# Shaping a nanobody against zebrafish Band 4.1-like protein 4

A tryptophan sits on a helix of zebrafish Band 4.1-like protein 4 (epb41l4a), with lysines nearby and a strand alongside. The nanobody variants compared here meet this site mainly through their CDR2 and CDR3 loops.

Target sequence: FYCEVLLLDESKLILTTQQQGIKKSTRGSVVLDYVFSHVNLAETEYFGVRYCDRSHQTFWLDPSKTLAEHKDLIATGPPYTLYFGVKFYAEDPGKLKEEITRYQFFLQVKQDVLQGRLPCAFNISAQLAALAIQSELGDYDPYKHTAGYVSEYRFVPDQKEDLEDSIEQIHKTLLGQVPAEAENNYLAIAKTLEMYGVDLHPVFGEKQAEYFLGLTPVGVVVYKNKTQVGKYFWPRITKVYFKETQFELRVLGRDCNETSFFFDAASKTACKNLWKCCVEHHTFFRMPE

Starting nanobody: ELQLVESGGGLVQAGGSLTVSCAASGFTFSDYAMGWSRQAPGKERELVAMITSEFTTQYADTVEGRFTISRDNAKNTLYLQMNSLKPEDTAMYYCVAGVEGTYKIHPEDYDYWGQGTQVTVSG

Modelled complex:
Amino acid sequence: FYCEVLLLDESKLILTTQQQGIKKSTRGSVVLDYVFSHVNLAETEYFGVRYCDRSHQTFWLDPSKTLAEHKDLIATGPPYTLYFGVKFYAEDPGKLKEEITRYQFFLQVKQDVLQGRLPCAFNISAQLAALAIQSELGDYDPYKHTAGYVSEYRFVPDQKEDLEDSIEQIHKTLLGQVPAEAENNYLAIAKTLEMYGVDLHPVFGEKQAEYFLGLTPVGVVVYKNKTQVGKYFWPRITKVYFKETQFELRVLGRDCNETSFFFDAASKTACKNLWKCCVEHHTFFRMPE
Amino acid sequence: ELQLVESGGGLVQAGGSLTVSCAASGFTFSDYAMGWSRQAPGKERELVAMITSEFTTQYADTVEGRFTISRDNAKNTLYLQMNSLKPEDTAMYYCVAGVEGTYKIHPEDYDYWGQGTQVTVSG
């Protein structure tokens, strides 16, 4: 067994049979524990490890299954590539107990913005990037930060000179913010964005109309043409069910009547994955703290 | 034929603990969602806990933090560990099963039921 776990700081953790005793018979929880120990996390409940199958679908490594039972992972290697990341996005990352947890959330959300998963308007993009630069470089210093210095860094998918100029101007205003403060301010802005913490799954409705189901910290959101057309809070969801490719969500209305919504996934595998992710979100975000 | 047989019920004092179990046969246990439903005299049935075929658990608010559901797929056995028992927990406890893909909060959503085991909490 040979795998690389890609971490959010762009470093790798190499896990092998020889070094860690990891075999195909090893449970996913053991792999997760190695990763969590490596990054010094105590608040591990928010995090997981993902893999992609040959069809480019993503799955979370299941802590209760052996590596051999992850058939779609085993088919991709050896070697295997795993991705550490935030599985359940805290609704308010500022309330996370440890700075190392907030730092990992910061790295994840920064990646979400860069990869286009968390769309931001121009002014928000400039603010977020300036805070990221303040965390990475510290205070603006005219002797170190010569004209155009922002262009050496990437913060958003389509980063143009006008955005980079705005980032520089905002960076100059952040004097005295320490890295942890800048990272917390980044998260405080990002948590308010519509797509923060949204796990999108493509589905089909009636007449094969294309939708996305977003699994979010507050509930399930239905999107059509990038527009929210439905929102169902976790406490109001009374049934999550799948059979073959059909996914069912039953919701308790204010009138105490229950209504079921049905969607089709592209495959049986995609449907079960949607169901499992949805059930796991419901369980996580239904529990009060 | 699918069979669910509960055991481990009995009389226990308030604040005590009890484990009930359910032996299952006649089906592929690992493919089924399993749960515990209870009915006290004069009350409606309540789904107390359930565990999916993928080991995700859910609990009724009335037992959250006190009860733990678990399954042993090698022994085809479902368990409910009940701690900090209260007189309000007095009920007939039924093992229930639903097909793969079941994640439901209503007891009527479960198709298969055992005979039940009585749990009585005194004091």

All structures and effects on binding are a model's predictions, presumably reasonable but not measured. Numbering runs sequentially along each chain rather than following an antibody scheme. Each step alters the baseline, the best design so far.

## CDR2 and the tip of CDR3

What happens with tryptophan in place of the binder's Thr56?

Prediction: The design ranks far lower. Threonine rests against the target's helical Val279 and Thr283, whereas the variant has no reliable pose. The large ring probably lacks room.

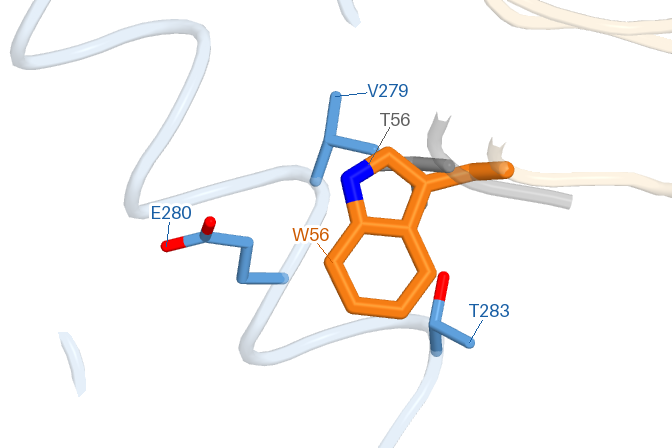
Tryptophan (orange) in place of Thr56 (gray), with target Val279, Glu280 and Thr283 (blue). These views use one predicted model apiece and draw its polar contacts as dashes; the text goes by what most predictions agree on, which may be fewer bonds.

What about alanine in place of both Ser53 and Gly101?

Prediction: A much weaker binder is expected. Ser53 has no steady partner, while the Gly101 backbone hydrogen-bonds to target Trp275. With both alanines, docking becomes uncertain. Glycine may allow a necessary bend, but either change could be responsible.

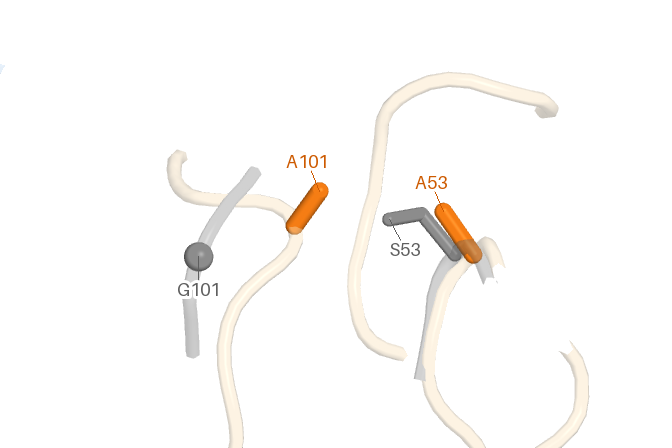
Alanines in place of Ser53 and Gly101, with the old binder overlaid on the new pose and no target residue close enough to draw.

And alanine in place of Ser53, with valine in place of Thr102?

Prediction: This ranks far below the baseline. Thr102 only grazes target Val240, Tyr241 and Trp275, yet the variant finds no convincing pose. Both changes remove a hydroxyl, and their effects cannot be separated.

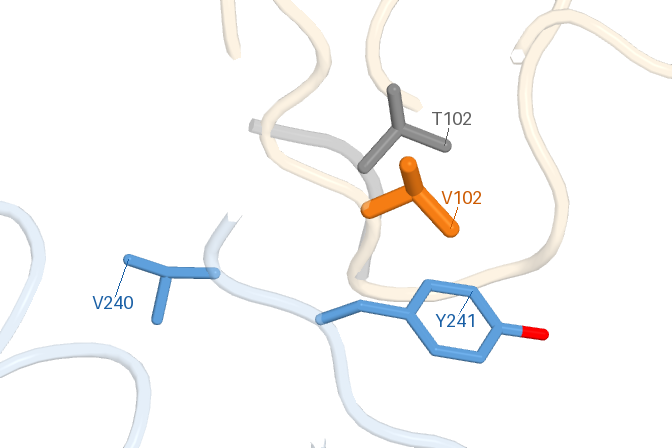
Valine in place of Thr102, with target Val240 and Tyr241.

How does lysine in place of Ser53 fare alone?

Prediction: The modelled interface deteriorates sharply. The binder can no longer be placed reliably, though serine has no steady contact to lose. Perhaps it supports the loop's shape. The starting design remains the baseline.

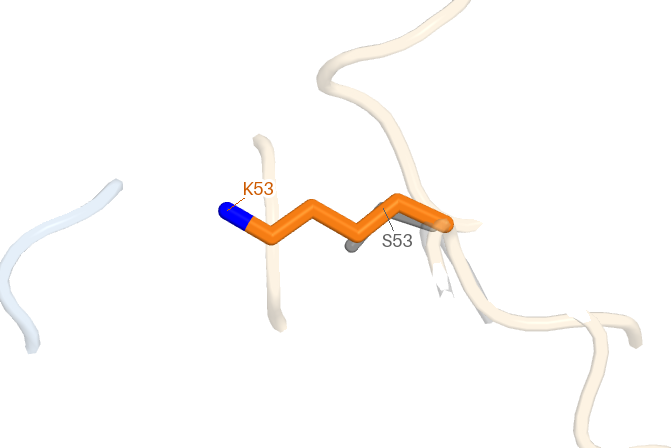
Lysine in place of Ser53, with the old binder overlaid on the new pose and no target residue within drawing range.

What does leucine in place of Gln58 do?

Prediction: It ranks far higher and becomes the baseline. Glutamine merely brushes target His282, whereas leucine lies against target Arg286, whose hydrocarbon stem plausibly suits a nonpolar neighbour. Target Thr283 also gains a hydrogen bond from the binder's Thr57 backbone and loses one from its Tyr103.

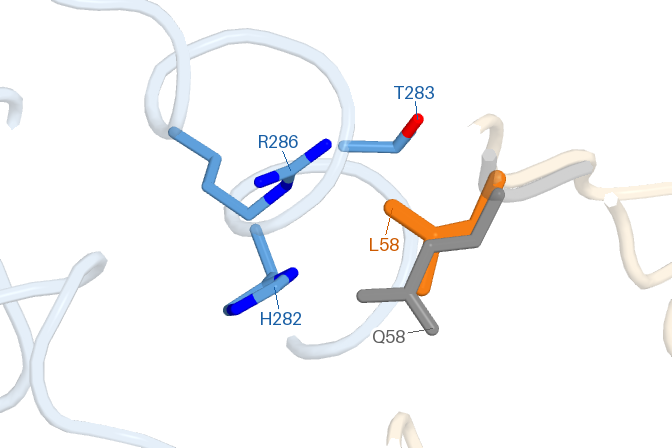
Leucine in place of Gln58, with target His282, Thr283 and Arg286.

## The charged flanks

What follows from arginine in place of Glu54 and tyrosine in place of Asp109?

Prediction: Binding is expected to be much weaker. Glu54 forms salt bridges with target Lys65, Lys272 and Lys276, and Asp109 with target Arg250. Without these acids no dependable pose emerges, likely because the charges no longer complement each other.

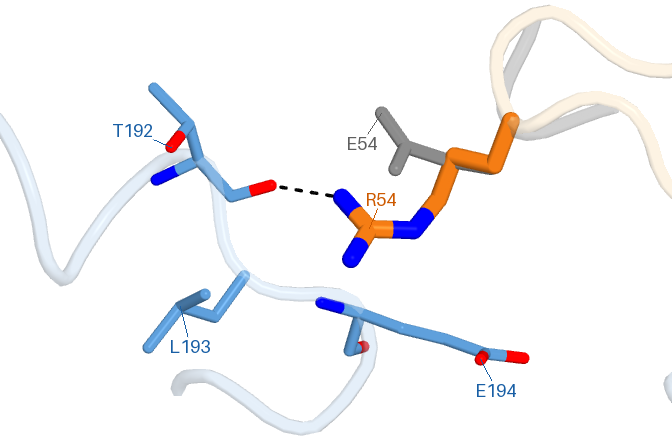
Arginine in place of Glu54, old binder overlaid on the new pose, with target Thr192, Leu193 and Glu194.

How does CDR3 take arginine in place of Val99 and aspartate in place of Glu100?

Prediction: The variant ranks much lower. Valine's light touch on target Tyr241 disappears. Glu100 lies against target Phe242 and pairs with Lys272, but aspartate only skims them, suggesting that reach matters as well as charge. A new salt bridge from binder Glu64 to target Arg286 does not compensate.

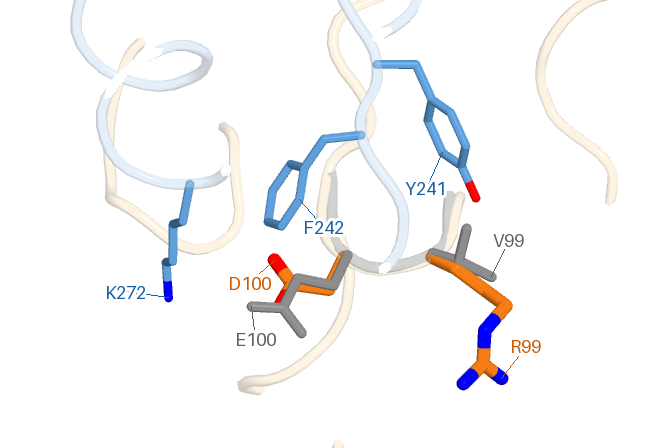
Arginine in place of Val99 and aspartate in place of Glu100, with target Tyr241, Phe242 and Lys272.

What of arginine in place of Phe55, with glutamate in place of Asp109?

Prediction: The modelled interface improves, and both changes carry forward. Position 55 loosens its contact with target Ser64, while position 109 keeps its salt bridge to target Arg250. These contacts do not explain the gain.

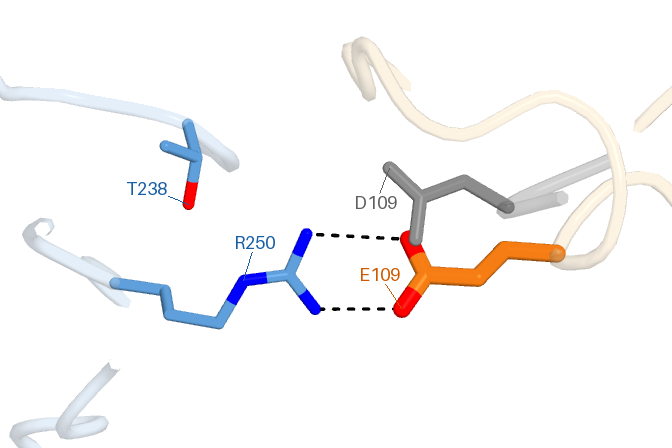
Glutamate in place of Asp109, with target Thr238 and Arg250.

Where do leucine in place of Thr52 and tyrosine in place of Glu54 leave the design?

Prediction: It ranks lower. Leucine keeps threonine's contact with target Trp275 and adds Val279, but tyrosine leaves the target's lysines for its Pro63. The lost salt bridges may outweigh the added packing, even though binder Asp31 now pairs with target Lys65.

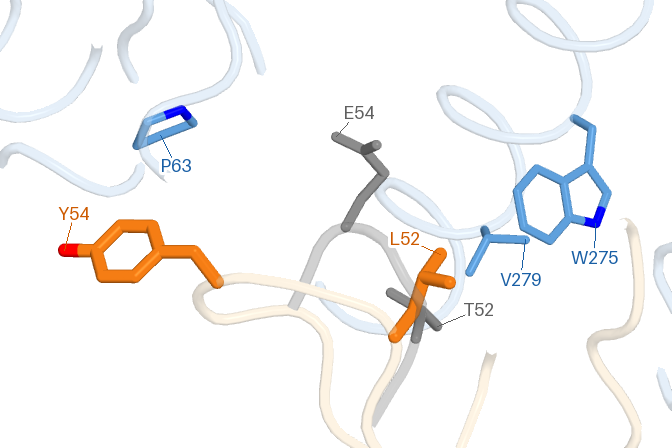
Leucine in place of Thr52 and tyrosine in place of Glu54, old binder overlaid on the new pose, with target Pro63, Trp275 and Val279.

## The helix face and the strand edge

What comes of asparagine in place of Thr56 and methionine in place of Val99?

Prediction: The modelled interface deteriorates greatly. In the baseline, Thr56 sits against target Val279 and Glu280, and Val99 against target Tyr241. The variant has no trustworthy pose, perhaps because one or both longer side chains crowd these surfaces.

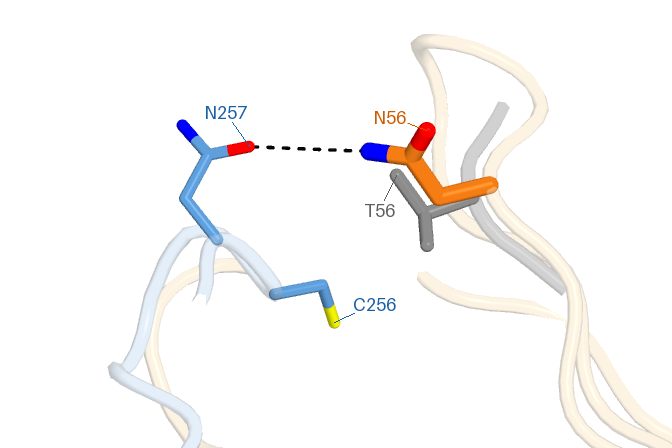
Asparagine in place of Thr56, old binder overlaid on the new pose, with target Cys256 and Asn257.

And serine in place of Thr56, with threonine in place of Lys104?

Prediction: This step ranks slightly higher and sets the baseline. Serine touches the helix more lightly than threonine. Lys104 holds a positive charge beside target Lys239; Thr104 keeps that packing without the repulsion and hydrogen-bonds to the target's Thr238 backbone. Binder Glu109 now pairs with Lys239 too. Charge relief plausibly helps, though neither change is tested alone.

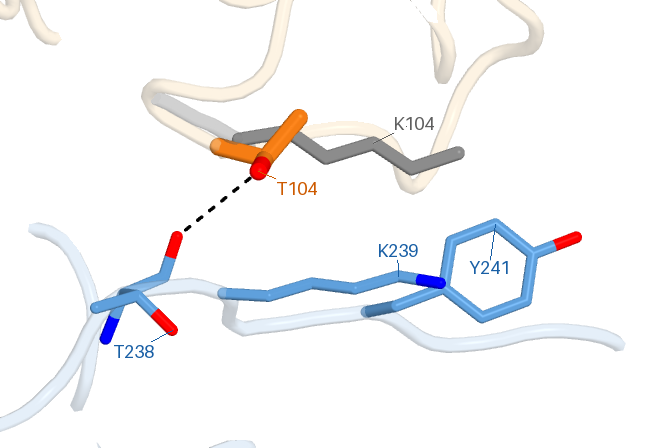
Threonine in place of Lys104, with target Thr238, Lys239 and Tyr241.

## Around the lysine cluster

How do aspartate in place of Glu54 and histidine in place of Leu58 compare?

Prediction: They are expected to make a much weaker binder. Aspartate keeps the salt bridge to target Lys65 but loses those to Lys272 and Lys276. Histidine hydrogen-bonds to target Arg286, which leucine by now only brushes. The shorter acid therefore seems the likelier cause.

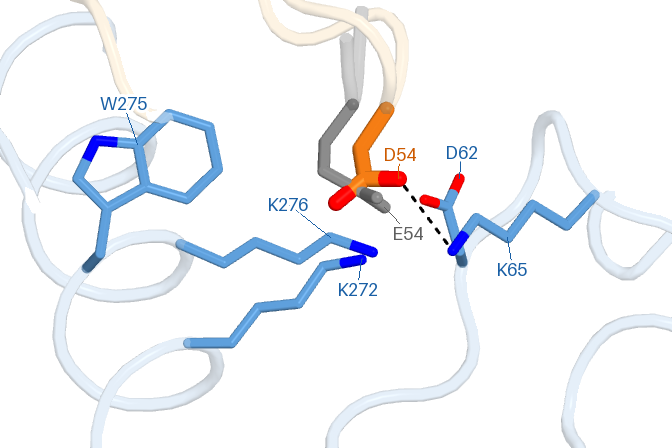
Aspartate in place of Glu54, with target Asp62, Lys65, Lys272, Trp275 and Lys276.

What if aspartate in place of Glu54 accompanies leucine in place of Tyr103?

Prediction: The design ranks far lower. Tyr103 spans the target's strand and helix, pairing backbones with Val240, pressing on Val279 and hydrogen-bonding to His282 and Thr283. The variant cannot be docked with confidence. Leucine lacks the ring and hydroxyl, but shortening the lysine-binding acid may also contribute.

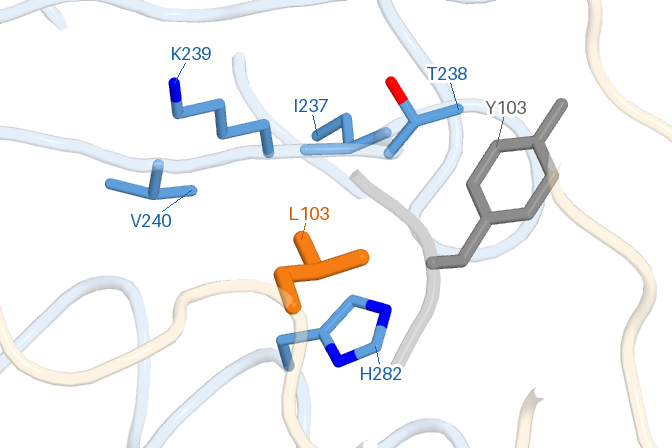
Leucine in place of Tyr103, old binder overlaid on the new pose, with target Thr238, Lys239, Val240 and His282.

What is the effect of leucine in place of Arg55?

Prediction: The ranking is about the same, and the baseline stays. Either side chain just grazes target Ser64, suggesting a tolerant position. Binder Glu109 loses its packing against target Lys239 at little apparent cost.

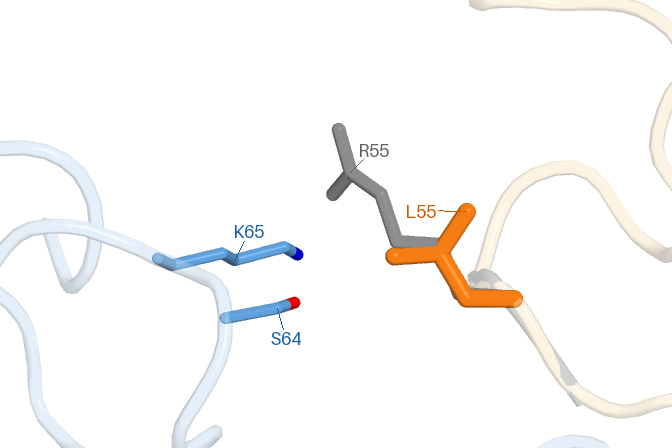
Leucine in place of Arg55, with target Ser64 and Lys65.

## The whole interface

The best design carries Arg55, Ser56, Leu58, Thr104 and Glu109. It ranks far above the start, with a confidently modelled interface.

Final sequence: ELQLVESGGGLVQAGGSLTVSCAASGFTFSDYAMGWSRQAPGKERELVAMITSERSTLYADTVEGRFTISRDNAKNTLYLQMNSLKPEDTAMYYCVAGVEGTYTIHPEEYDYWGQGTQVTVSG

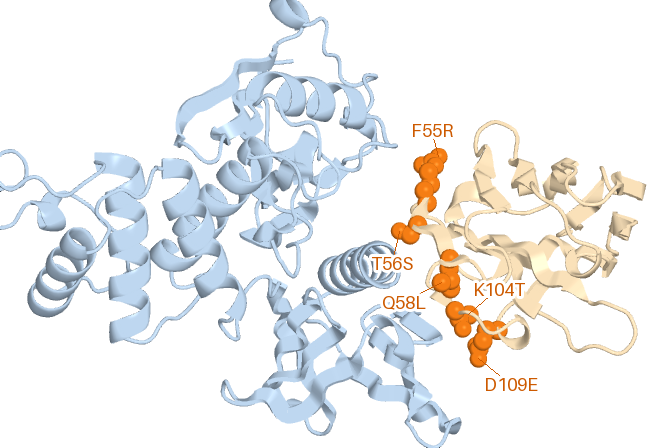
The final complex, with the target pale blue, the binder pale orange and side chains that differ from the start as orange spheres.

What does this target want? In CDR2, the predictions favor glutamate at 54, long enough to reach the lysines around target Trp275. They also favor serine at 53, a small hydroxyl-bearing residue at 56 and leucine at 58, the only gain traced to a single change.

In CDR3, they favor keeping Gly101, Tyr103 and Ile105, whose backbones pair with the target's strand. Glutamates at 100 and 109 meet positive charges on the target, and a neutral residue at 104 appears to suit target Lys239.

The predictions argue against bulk at 56 and, on the less direct evidence of paired changes, against shortening or removing the acid at 54, shortening Glu100 or giving up the ring of Tyr103.